# Reading a nanobody interface on a dUTP diphosphatase

The nanobody covers a patch of helices and loops on a dUTP diphosphatase from Mycoplasmatota, where hydrophobic side chains lie among asparagines and exposed backbone. All structures and binding outcomes here are computational estimates, and none has been measured.

Target: MNLTELFDMQKKLDKEIEKKCNTLNPKFTKKEMTLNRTIALMVEAGEFINEVQTFKYWKHNKLINKSNILEEFADLLHFYLTLAYENNVYPEFKPFINEYNDINVQFKELFISISNLMNNTTADNIRKSIEIALGSFVMLGYNYSELYQAYFFKNQKNYKRLYSDY

Starting nanobody: QVQLVESGGGSAQPGGSLRLSCAVSGSLSGIIAEGWFRQAPGKQRELVARIGRFLLSRNYADSVKGRFTISRDNGWNTVYLQSNSLKPEDSAVYYCNVQKFEGDPNDFDEYWGQGTQVTVSS

Computed backbone of the complex, before any changes:
């Protein structure tokens, strides 16, 4: 799965965010920003999994909202894309599905991978975590066109929000 | 290899019911959805119903909504199509289908059963 176009879109958005902010004094060091982004990944992974609902053993009638799942995955993907291009991760990925073909095992591996990259933010750990996240997306029956449309829609919302306060 | 064995086809009167079954065996790795397609003579194969393996989301062709129900057993190895209120237009060969991810993120592999004939008399 090639994400080059998404890398480029994220780079442009991040550049506009920096440009719009009149401050050249960031509150955080590079190390602190990396930590904040990995915490955001963990939170967004939880929000994505919460919309998928497969772990909710107490619910009999799970109402699945595809739009919400796609939106939460796009939120997760935004943090992944920034971490990836900043750490020179090559934008070609092989979605990884666990050997048991079990979605809740996949989500466990996703959380573990984010914990690992939070503890040690290397290109390899970022790649592994992205490939597990993309594997989760594919396991739900979604394709690249749906990934691109979800990311594009969220990217446009972020631009709109950025410029709404002239 | 994934293997698909259909059963439950046959003849019905208009307004009748048939229950199609598909036993799924062999390599189940990467299966993301199961479904039923049908093909009438001289027509293209069309989707009838699909069920997502993990979300259990169901998608139906407009022509069968409210009449057909796709389901899967608790063992996850048998897919059913409960076909109620049958019409002569439902006459076709019905194919069980499995979608698999085998490493191409832009092209899921499709696996097919041999088909089972459904005939609704006019």
């Amino acid at each position: 799965m090639n994400l080059t176009e998404l890398f480029d879109m994220q780079k442009k958005l991040d550049k506009e965010i920096e440009k719009k902010c009149n401050t050249l004094n960031p509150k955080f060091t590079k190390k602190e920003m990396t930590l904040n982004r990995t915490i955001a990944l963990m939170v967004e992974a939880g929000e994505f999994i919460n919309e998928v609902q497969t772990f909710k053993y107490w619910k009999h009638n799970k109402l699945i909202n595809k739009s919400n799942i796609l939106e939460e995955f796009a939120d997760l993907l935004h943090f992944y894309l920034t971490l990836a291009y900043e750490n020179n991760v090559y934008p070609e990925f092989k979605p990884f599905i666990n050997e048991y073909n079990d979605i809740n095992v996949q989500f466990k591996e996703l959380f573990i991978s984010i914990s690992n990259l939070m503890n040690n933010t290397t290109a390899d750990n970022i790649r592994k975590s992205i490939e597990i996240a993309l594997g989760s997306f594919v396991m739900l029956g979604y394709n690249y066109s749906e990934l691109y449309q979800a990311y594009f829609f969220k990217n446009q919302k972020n631009y709109k929000r950025l410029y709404s306060d002239y | 290899q994934v293997q698909l064995v259909e059963s439950g086809g046959g003849s019905a009167q208009p307004g009748g019911s048939l229950r199609l079954s598909c036993a799924v065996s062999g390599s189940l790795s990467g299966i993301i959805a199961e479904g039923w397609f049908r093909q009438a003579p001289g027509k293209q194969r069309e989707l009838v119903a699909r069920i997502g393996r993990f979300l259990l989301s169901r998608n139906y062709a407009d022509s069968v909504k409210g009449r057909f129900t796709i389901s899967r057993d608790n063992g996850w190895n048998t897919v059913y199509l409960q076909s109620n209120s049958l019409k002569p237009e439902d006459s076709a060969v019905y194919y069980c289908n499995v979608q698999k991810f085998e490493g191409d993120p832009n092209d899921f592999d499709e696996y097919w059963g041999q088909g089972t004939q459904v005939t609704v008399s006019s």

Numbering runs sequentially along each chain, not by an antibody scheme. Each candidate changes the template, meaning the best nanobody so far, and is compared with it.

At the start, the backbone of CDR1 residues Leu28 and Ile31 hydrogen-bonds to target Asn101. In CDR2, Phe54 and Leu55 lie against a surface that includes target Ile103, Met139 and Leu140. CDR3 brings Phe101, Pro105 and Phe108 to the area around target Pro95 and Val138.

## 1. Ile32Val

Is Ile32Val expected to enhance or reduce affinity? It is expected to do neither. The shorter CDR1 side chain still meets target Met139 and adds Gly141. Binder Pro105 gains a backbone hydrogen bond with target Tyr144, while Ile31 loses its bond to target Asn101. The template stays.

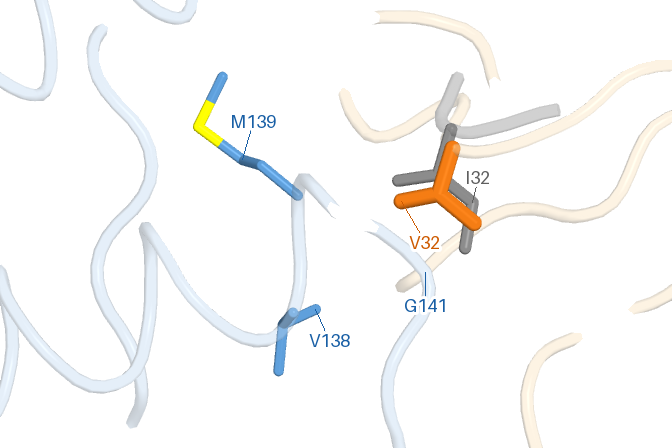
Ile32Val beside target Val138, Met139 and Gly141, with the old side chain gray, the new one orange and target residues blue. In every panel, a dashed line is a polar contact in that particular model; a bond that most other predictions lack is treated as absent in the text.

## 2. Ser29Asp and Ile32Thr

Is the Ser29Asp, Ile32Thr variant worth making for tighter binding? Probably not, as predicted binding looks unchanged. In CDR1, Asp29 only grazes target Asn101, as serine did, and Thr32, shaped like valine, meets target Met139 and Gly141. CDR1 loses its backbone bonds to Asn101, but CDR3 gains contact with target Asn143 and Tyr144, perhaps compensating. The template stays.

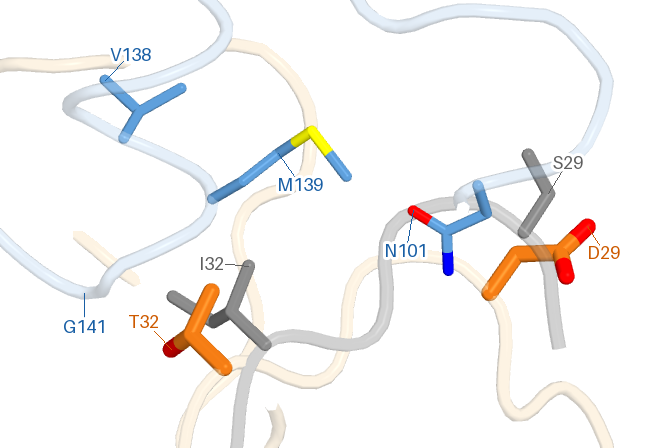
Ser29Asp and Ile32Thr with target Asn101, Val138, Met139 and Gly141.

## 3. Pro105Phe and Asn106Phe

Do Pro105Phe and Asn106Phe favor or disfavor complex formation? They are predicted to disfavor it. In the template's CDR3, Pro105 rests against target Met1 and Pro95, and Asn106 brushes Tyr144. The candidate cannot be placed reliably, perhaps because the new rings crowd this stretch, and it is set aside.

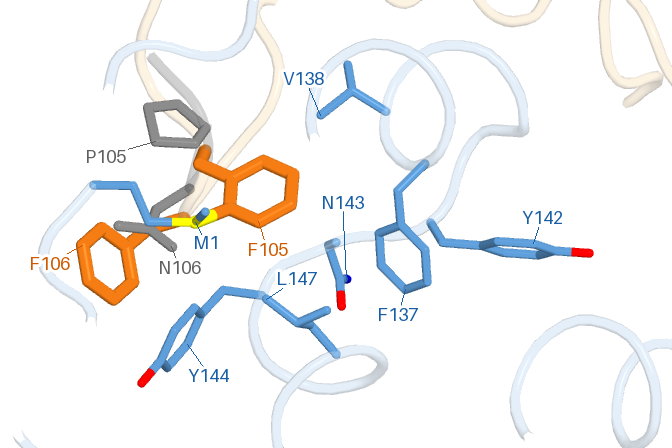
Pro105Phe and Asn106Phe with target residues including Met1, Asn143 and Tyr144.

## 4. Gly30Glu and Phe101Met

Should Gly30Glu with Phe101Met raise or lower affinity? The pair is expected to lower it sharply. CDR1's Gly30 hardly reaches the target, whereas the ring of CDR3's Phe101 covers target Pro95, Ile97 and Val138. No dependable binding mode emerges. Flexible methionine may be a poor substitute for a flat ring, though the added charge could also matter. Neither change is kept.

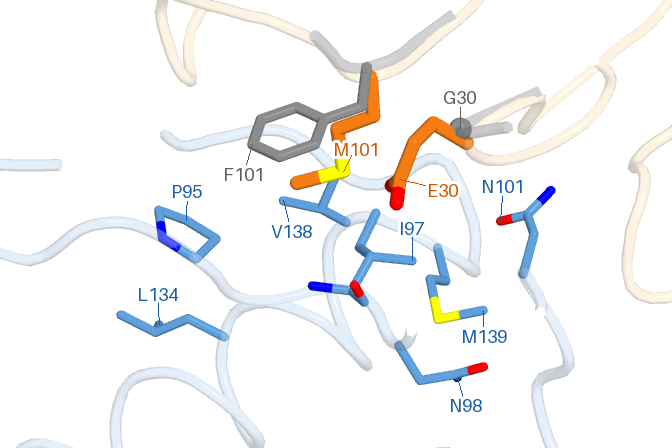
Gly30Glu and Phe101Met laid onto the earlier design's pose, near target Pro95, Ile97, Asn101 and Val138.

## 5. Phe54Gln and Arg58Thr

Is a candidate with Phe54Gln and Arg58Thr worth synthesizing? Likely yes, since it is predicted to bind more tightly. In CDR2, Phe54 simply leans on target Asn101, Ile103 and Met139. Gln54 keeps contact with Ile103 and Met139 while hydrogen-bonding to the Asn101 side chain and the backbone of Asn101 and Ile103. An amide can satisfy polar groups that a phenyl ring only covers.

Position 58 makes no lasting target contact either way, so glutamine is the likelier cause, though it is not tested alone. Both changes enter the template.

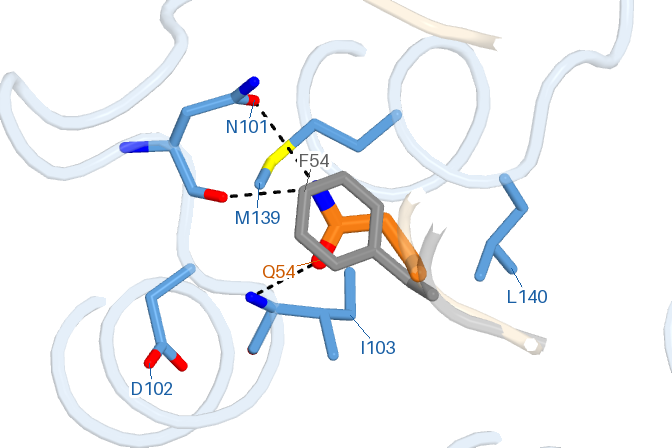
Phe54Gln with target Asn101, Asp102, Ile103, Met139 and Leu140.

## 6. Leu28Ile and Phe101Arg

Is the complex favored or disfavored by Leu28Ile and Phe101Arg? It is strongly disfavored in the prediction. Leu28 bonds to target Asn101 through its backbone, which isoleucine could also offer. Arginine, however, brings a charge to the hydrophobic patch at target Pro95, Ile97 and Val138. That is the more plausible problem, although the candidate's position is too uncertain to check. The template stays.

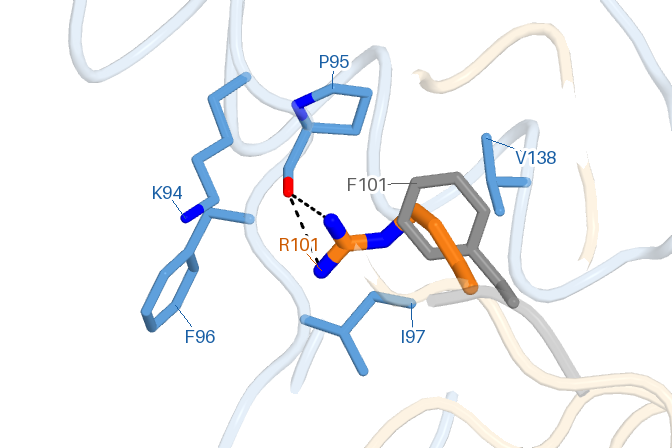
Phe101Arg with target residues including Lys94, Pro95, Ile97 and Val138.

## 7. Ile32Val and Gln54Glu

Are Ile32Val and Gln54Glu expected to strengthen or weaken binding? They are expected to weaken it greatly. The template's Ile32 touches target Val138, Met139 and Gly141, and Gln54 bonds to Asn101 and Ile103. No reliable pose remains. Valine was tolerated on the earlier template, so suspicion falls on glutamate, which lacks the amide's hydrogen-bond donor and brings negative charge near target Asp102. Both changes are dropped.

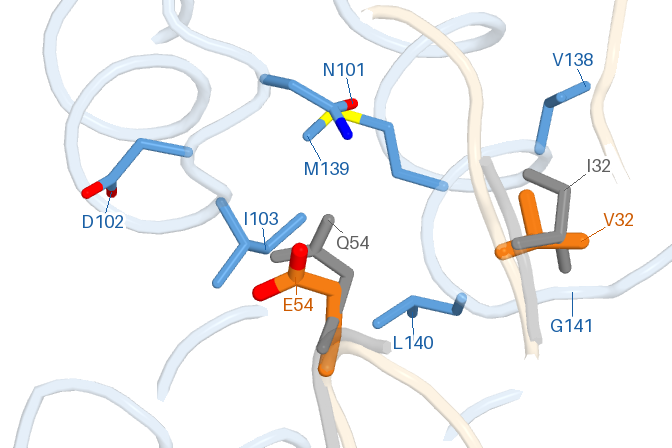
Ile32Val and Gln54Glu with target residues including Asn101, Asp102, Ile103 and Met139.

## 8. Gly30Leu and Phe108Leu

Would Gly30Leu with Phe108Leu be worth making? No, it is predicted to bind worse. Leu30 settles against target Ile97, which glycine only skimmed, but CDR3's Leu108 loses the ring's hold on target Val138 and Gly141. Binder Ile32 also leaves Met139 and Gly141, and Leu28 loses its backbone bond. New contacts from binder Pro105 and Asn106 apparently cannot make up for this, and the template stays.

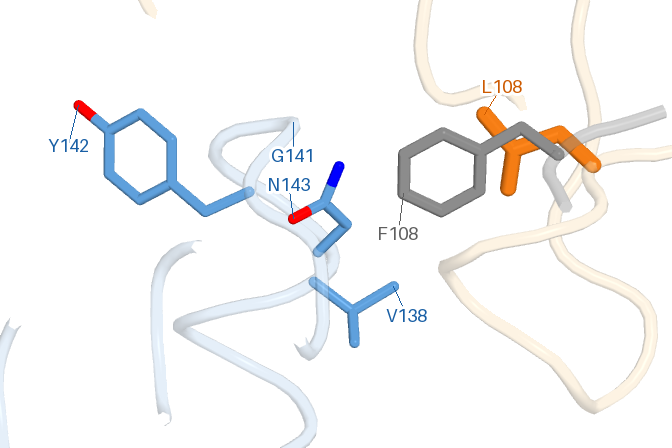
Phe108Leu with target Val138, Gly141, Tyr142 and Asn143.

## 9. Leu56Gly

Does Leu56Gly favor or disfavor the complex? Neither, according to the prediction. This CDR2 position makes no persistent target contact as leucine or glycine, so removing the side chain appears to cost little. The template keeps leucine.

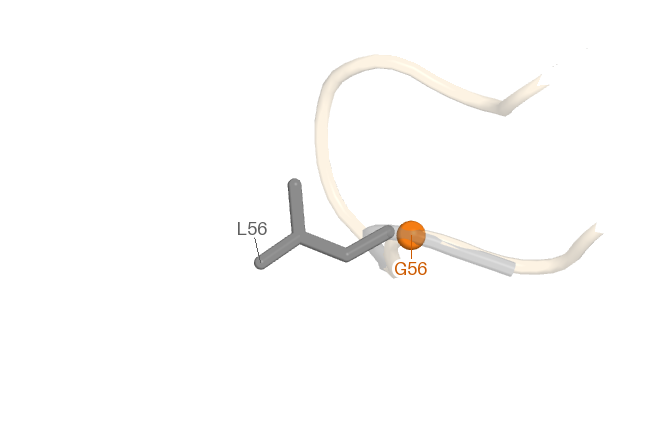
Leu56Gly, with no target residue close enough to be drawn.

## 10. Leu28Thr and Gln54Thr

Should Leu28Thr and Gln54Thr enhance or reduce affinity? They are expected to reduce it. Thr54 touches target Ile103 and Leu140 and bonds to the Met139 backbone, but seems too short for glutamine's bonds to Asn101 and Ile103. Thr28 gives up the backbone bond to target Asn101, and binder Ile32 loses Met139. Neither change is carried forward.

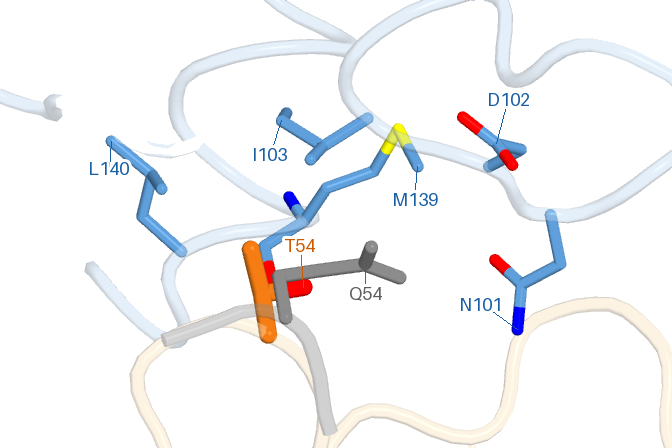
Gln54Thr with target Asn101, Asp102, Ile103, Met139 and Leu140.

## 11. Ile32Leu and Gln54Leu

Is the Ile32Leu, Gln54Leu variant worth synthesizing? No, its predicted binding is much worse. Leucine at 54 cannot supply side-chain hydrogen bonds to target Asn101 and Ile103, and at 32 it shifts the branch point beside target Met139. Either could contribute, and no trustworthy pose separates them. The template stays.

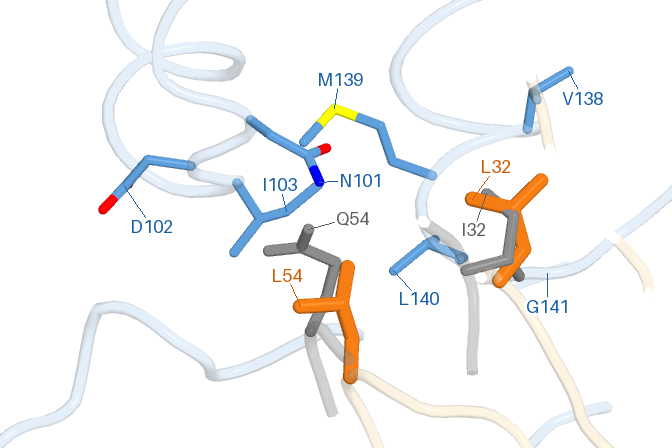
Ile32Leu and Gln54Leu with target residues including Asn101, Ile103, Met139 and Gly141.

## 12. Leu28Lys and Phe101Tyr

Do Leu28Lys and Phe101Tyr help or hinder complex formation? They are predicted to do neither. Tyr101 covers target Pro95, Ile97 and Val138 just as phenylalanine does, suggesting that the ring is what matters. Lys28 trades the backbone bond to target Asn101 for a glancing contact without evident cost. The template is unchanged.

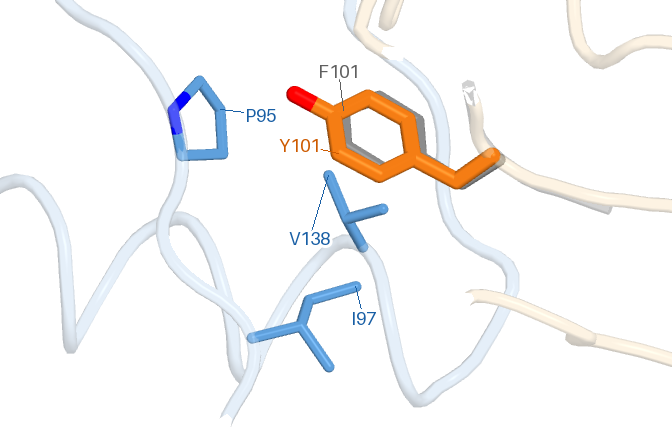
Phe101Tyr with target Pro95, Ile97 and Val138.

## 13. Gln54Phe and Phe101Leu

Are Gln54Phe and Phe101Leu expected to raise or lower affinity? They are expected to lower it steeply. The first removes the amide that bonds to target Asn101 and Ile103, and the second takes the ring off Pro95, Ile97 and Val138. This candidate cannot be placed with confidence, whereas the starting nanobody has a defined pose with Phe54, so Leu101 probably shares the blame. Both are discarded.

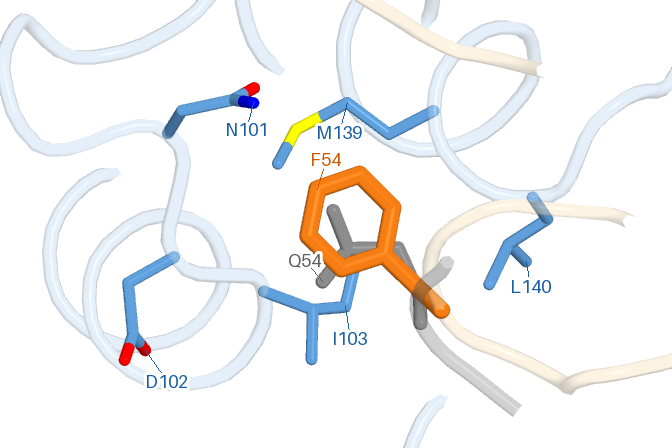
Gln54Phe with target Asn101, Asp102, Ile103, Met139 and Leu140.

## 14. Gly52Met and Gln99Lys

Is Gly52Met with Gln99Lys worth making? Likely yes, as tighter binding is predicted. CDR2's Met52 lightly touches target Leu140 and Gly141, which glycine did not reach, while CDR3's position 99 stays without stable contact. Binder Pro105 gains a backbone bond with target Tyr144, but Leu28 loses its bond and Ile32 leaves Gly141. These contacts do not clearly explain the gain. Both changes join the template.

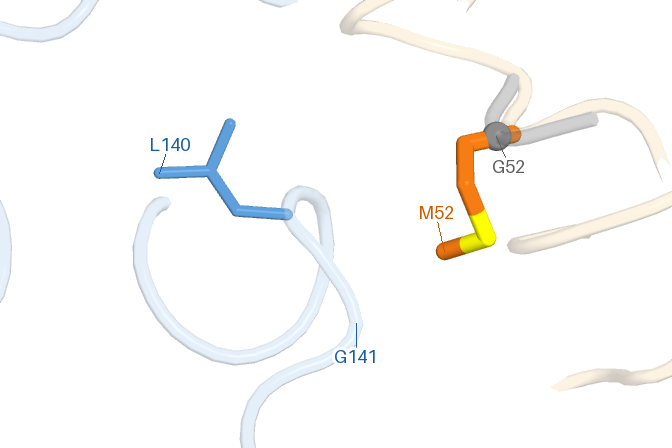
Gly52Met with target Leu140 and Gly141.

## 15. Ser29Phe

Does Ser29Phe favor or disfavor the complex? It is predicted to disfavor it. Ser29 in CDR1 has no regular target contact in this template, while phenylalanine lies against target Glu99. A carboxylate is a poor partner for a hydrophobic ring, which may explain why the added contact does not pay. Serine stays.

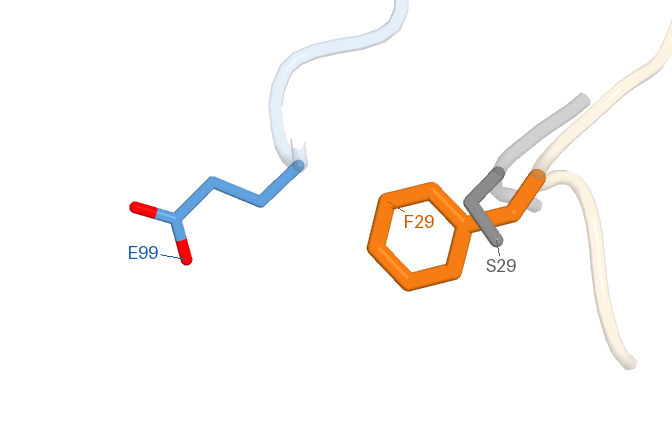
Ser29Phe with target Glu99.

## 16. Pro105Ser

Is Pro105Ser expected to enhance or reduce affinity? It is expected to enhance it. Ser105 gives up proline's contact with target Met1 and its backbone bond with Tyr144. Instead, binder Asn106 pairs its backbone with Tyr144, and binder Asp107 hydrogen-bonds to target Asn143. Releasing proline's constraint without adding bulk may let CDR3 settle more closely. Serine enters the template.

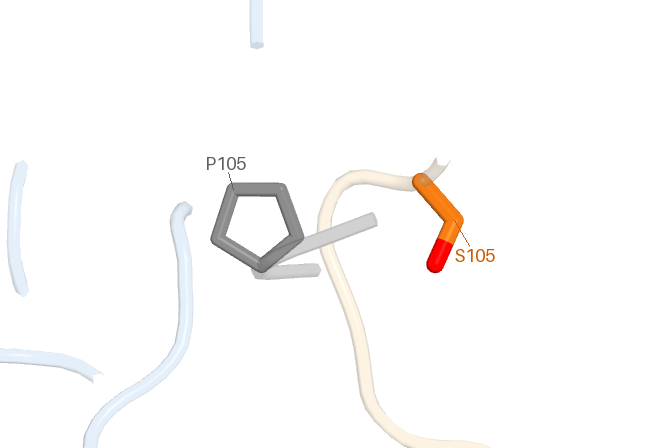
Pro105Ser with the old binder laid onto the new pose and no target residue close enough to be drawn.

## The resulting nanobody

The best design carries Gly52Met, Phe54Gln, Arg58Thr, Gln99Lys and Pro105Ser. It is predicted to bind far better than the start, with a confidently modelled interface.

Final nanobody: QVQLVESGGGSAQPGGSLRLSCAVSGSLSGIIAEGWFRQAPGKQRELVARIMRQLLSTNYADSVKGRFTISRDNGWNTVYLQSNSLKPEDSAVYYCNVKKFEGDSNDFDEYWGQGTQVTVSS

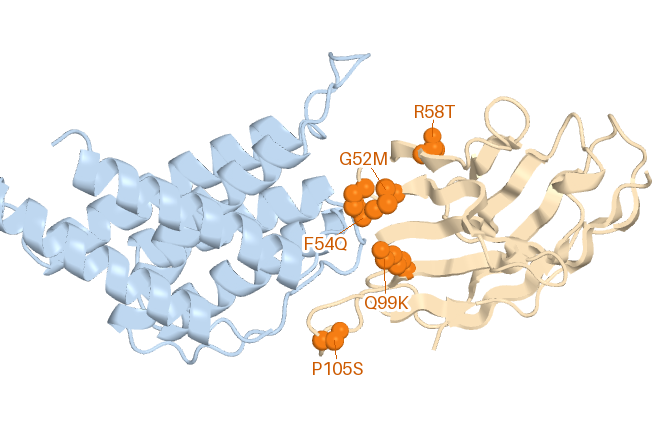
The whole final complex, with the target pale blue, the binder pale orange and side chains that differ from the start as orange spheres.

## What this target wants

The predictions favor a neutral amide at binder position 54, long enough to hydrogen-bond with target Asn101 and Ile103. They also favor an aromatic ring at binder 101, phenylalanine or tyrosine, over target Pro95, Ile97 and Val138.

Around these, the preferred design has a beta-branched residue at 32 against target Met139, Leu55 against target Leu140, and Phe108 across target Val138 and Gly141 to Asn143. Serine at 105 is favored over proline, with binder Asn106 and Asp107 bonding to target Tyr144 and Asn143. Met52 and Lys99 are supported only as a pair, and position 56 appears to need no side chain.

The predictions argue against phenylalanine at 29. Less certainly, because these changes come in pairs, they discourage glutamate, threonine or leucine at 54, losing the ring at 101 or 108, and bulky rings at 105 and 106.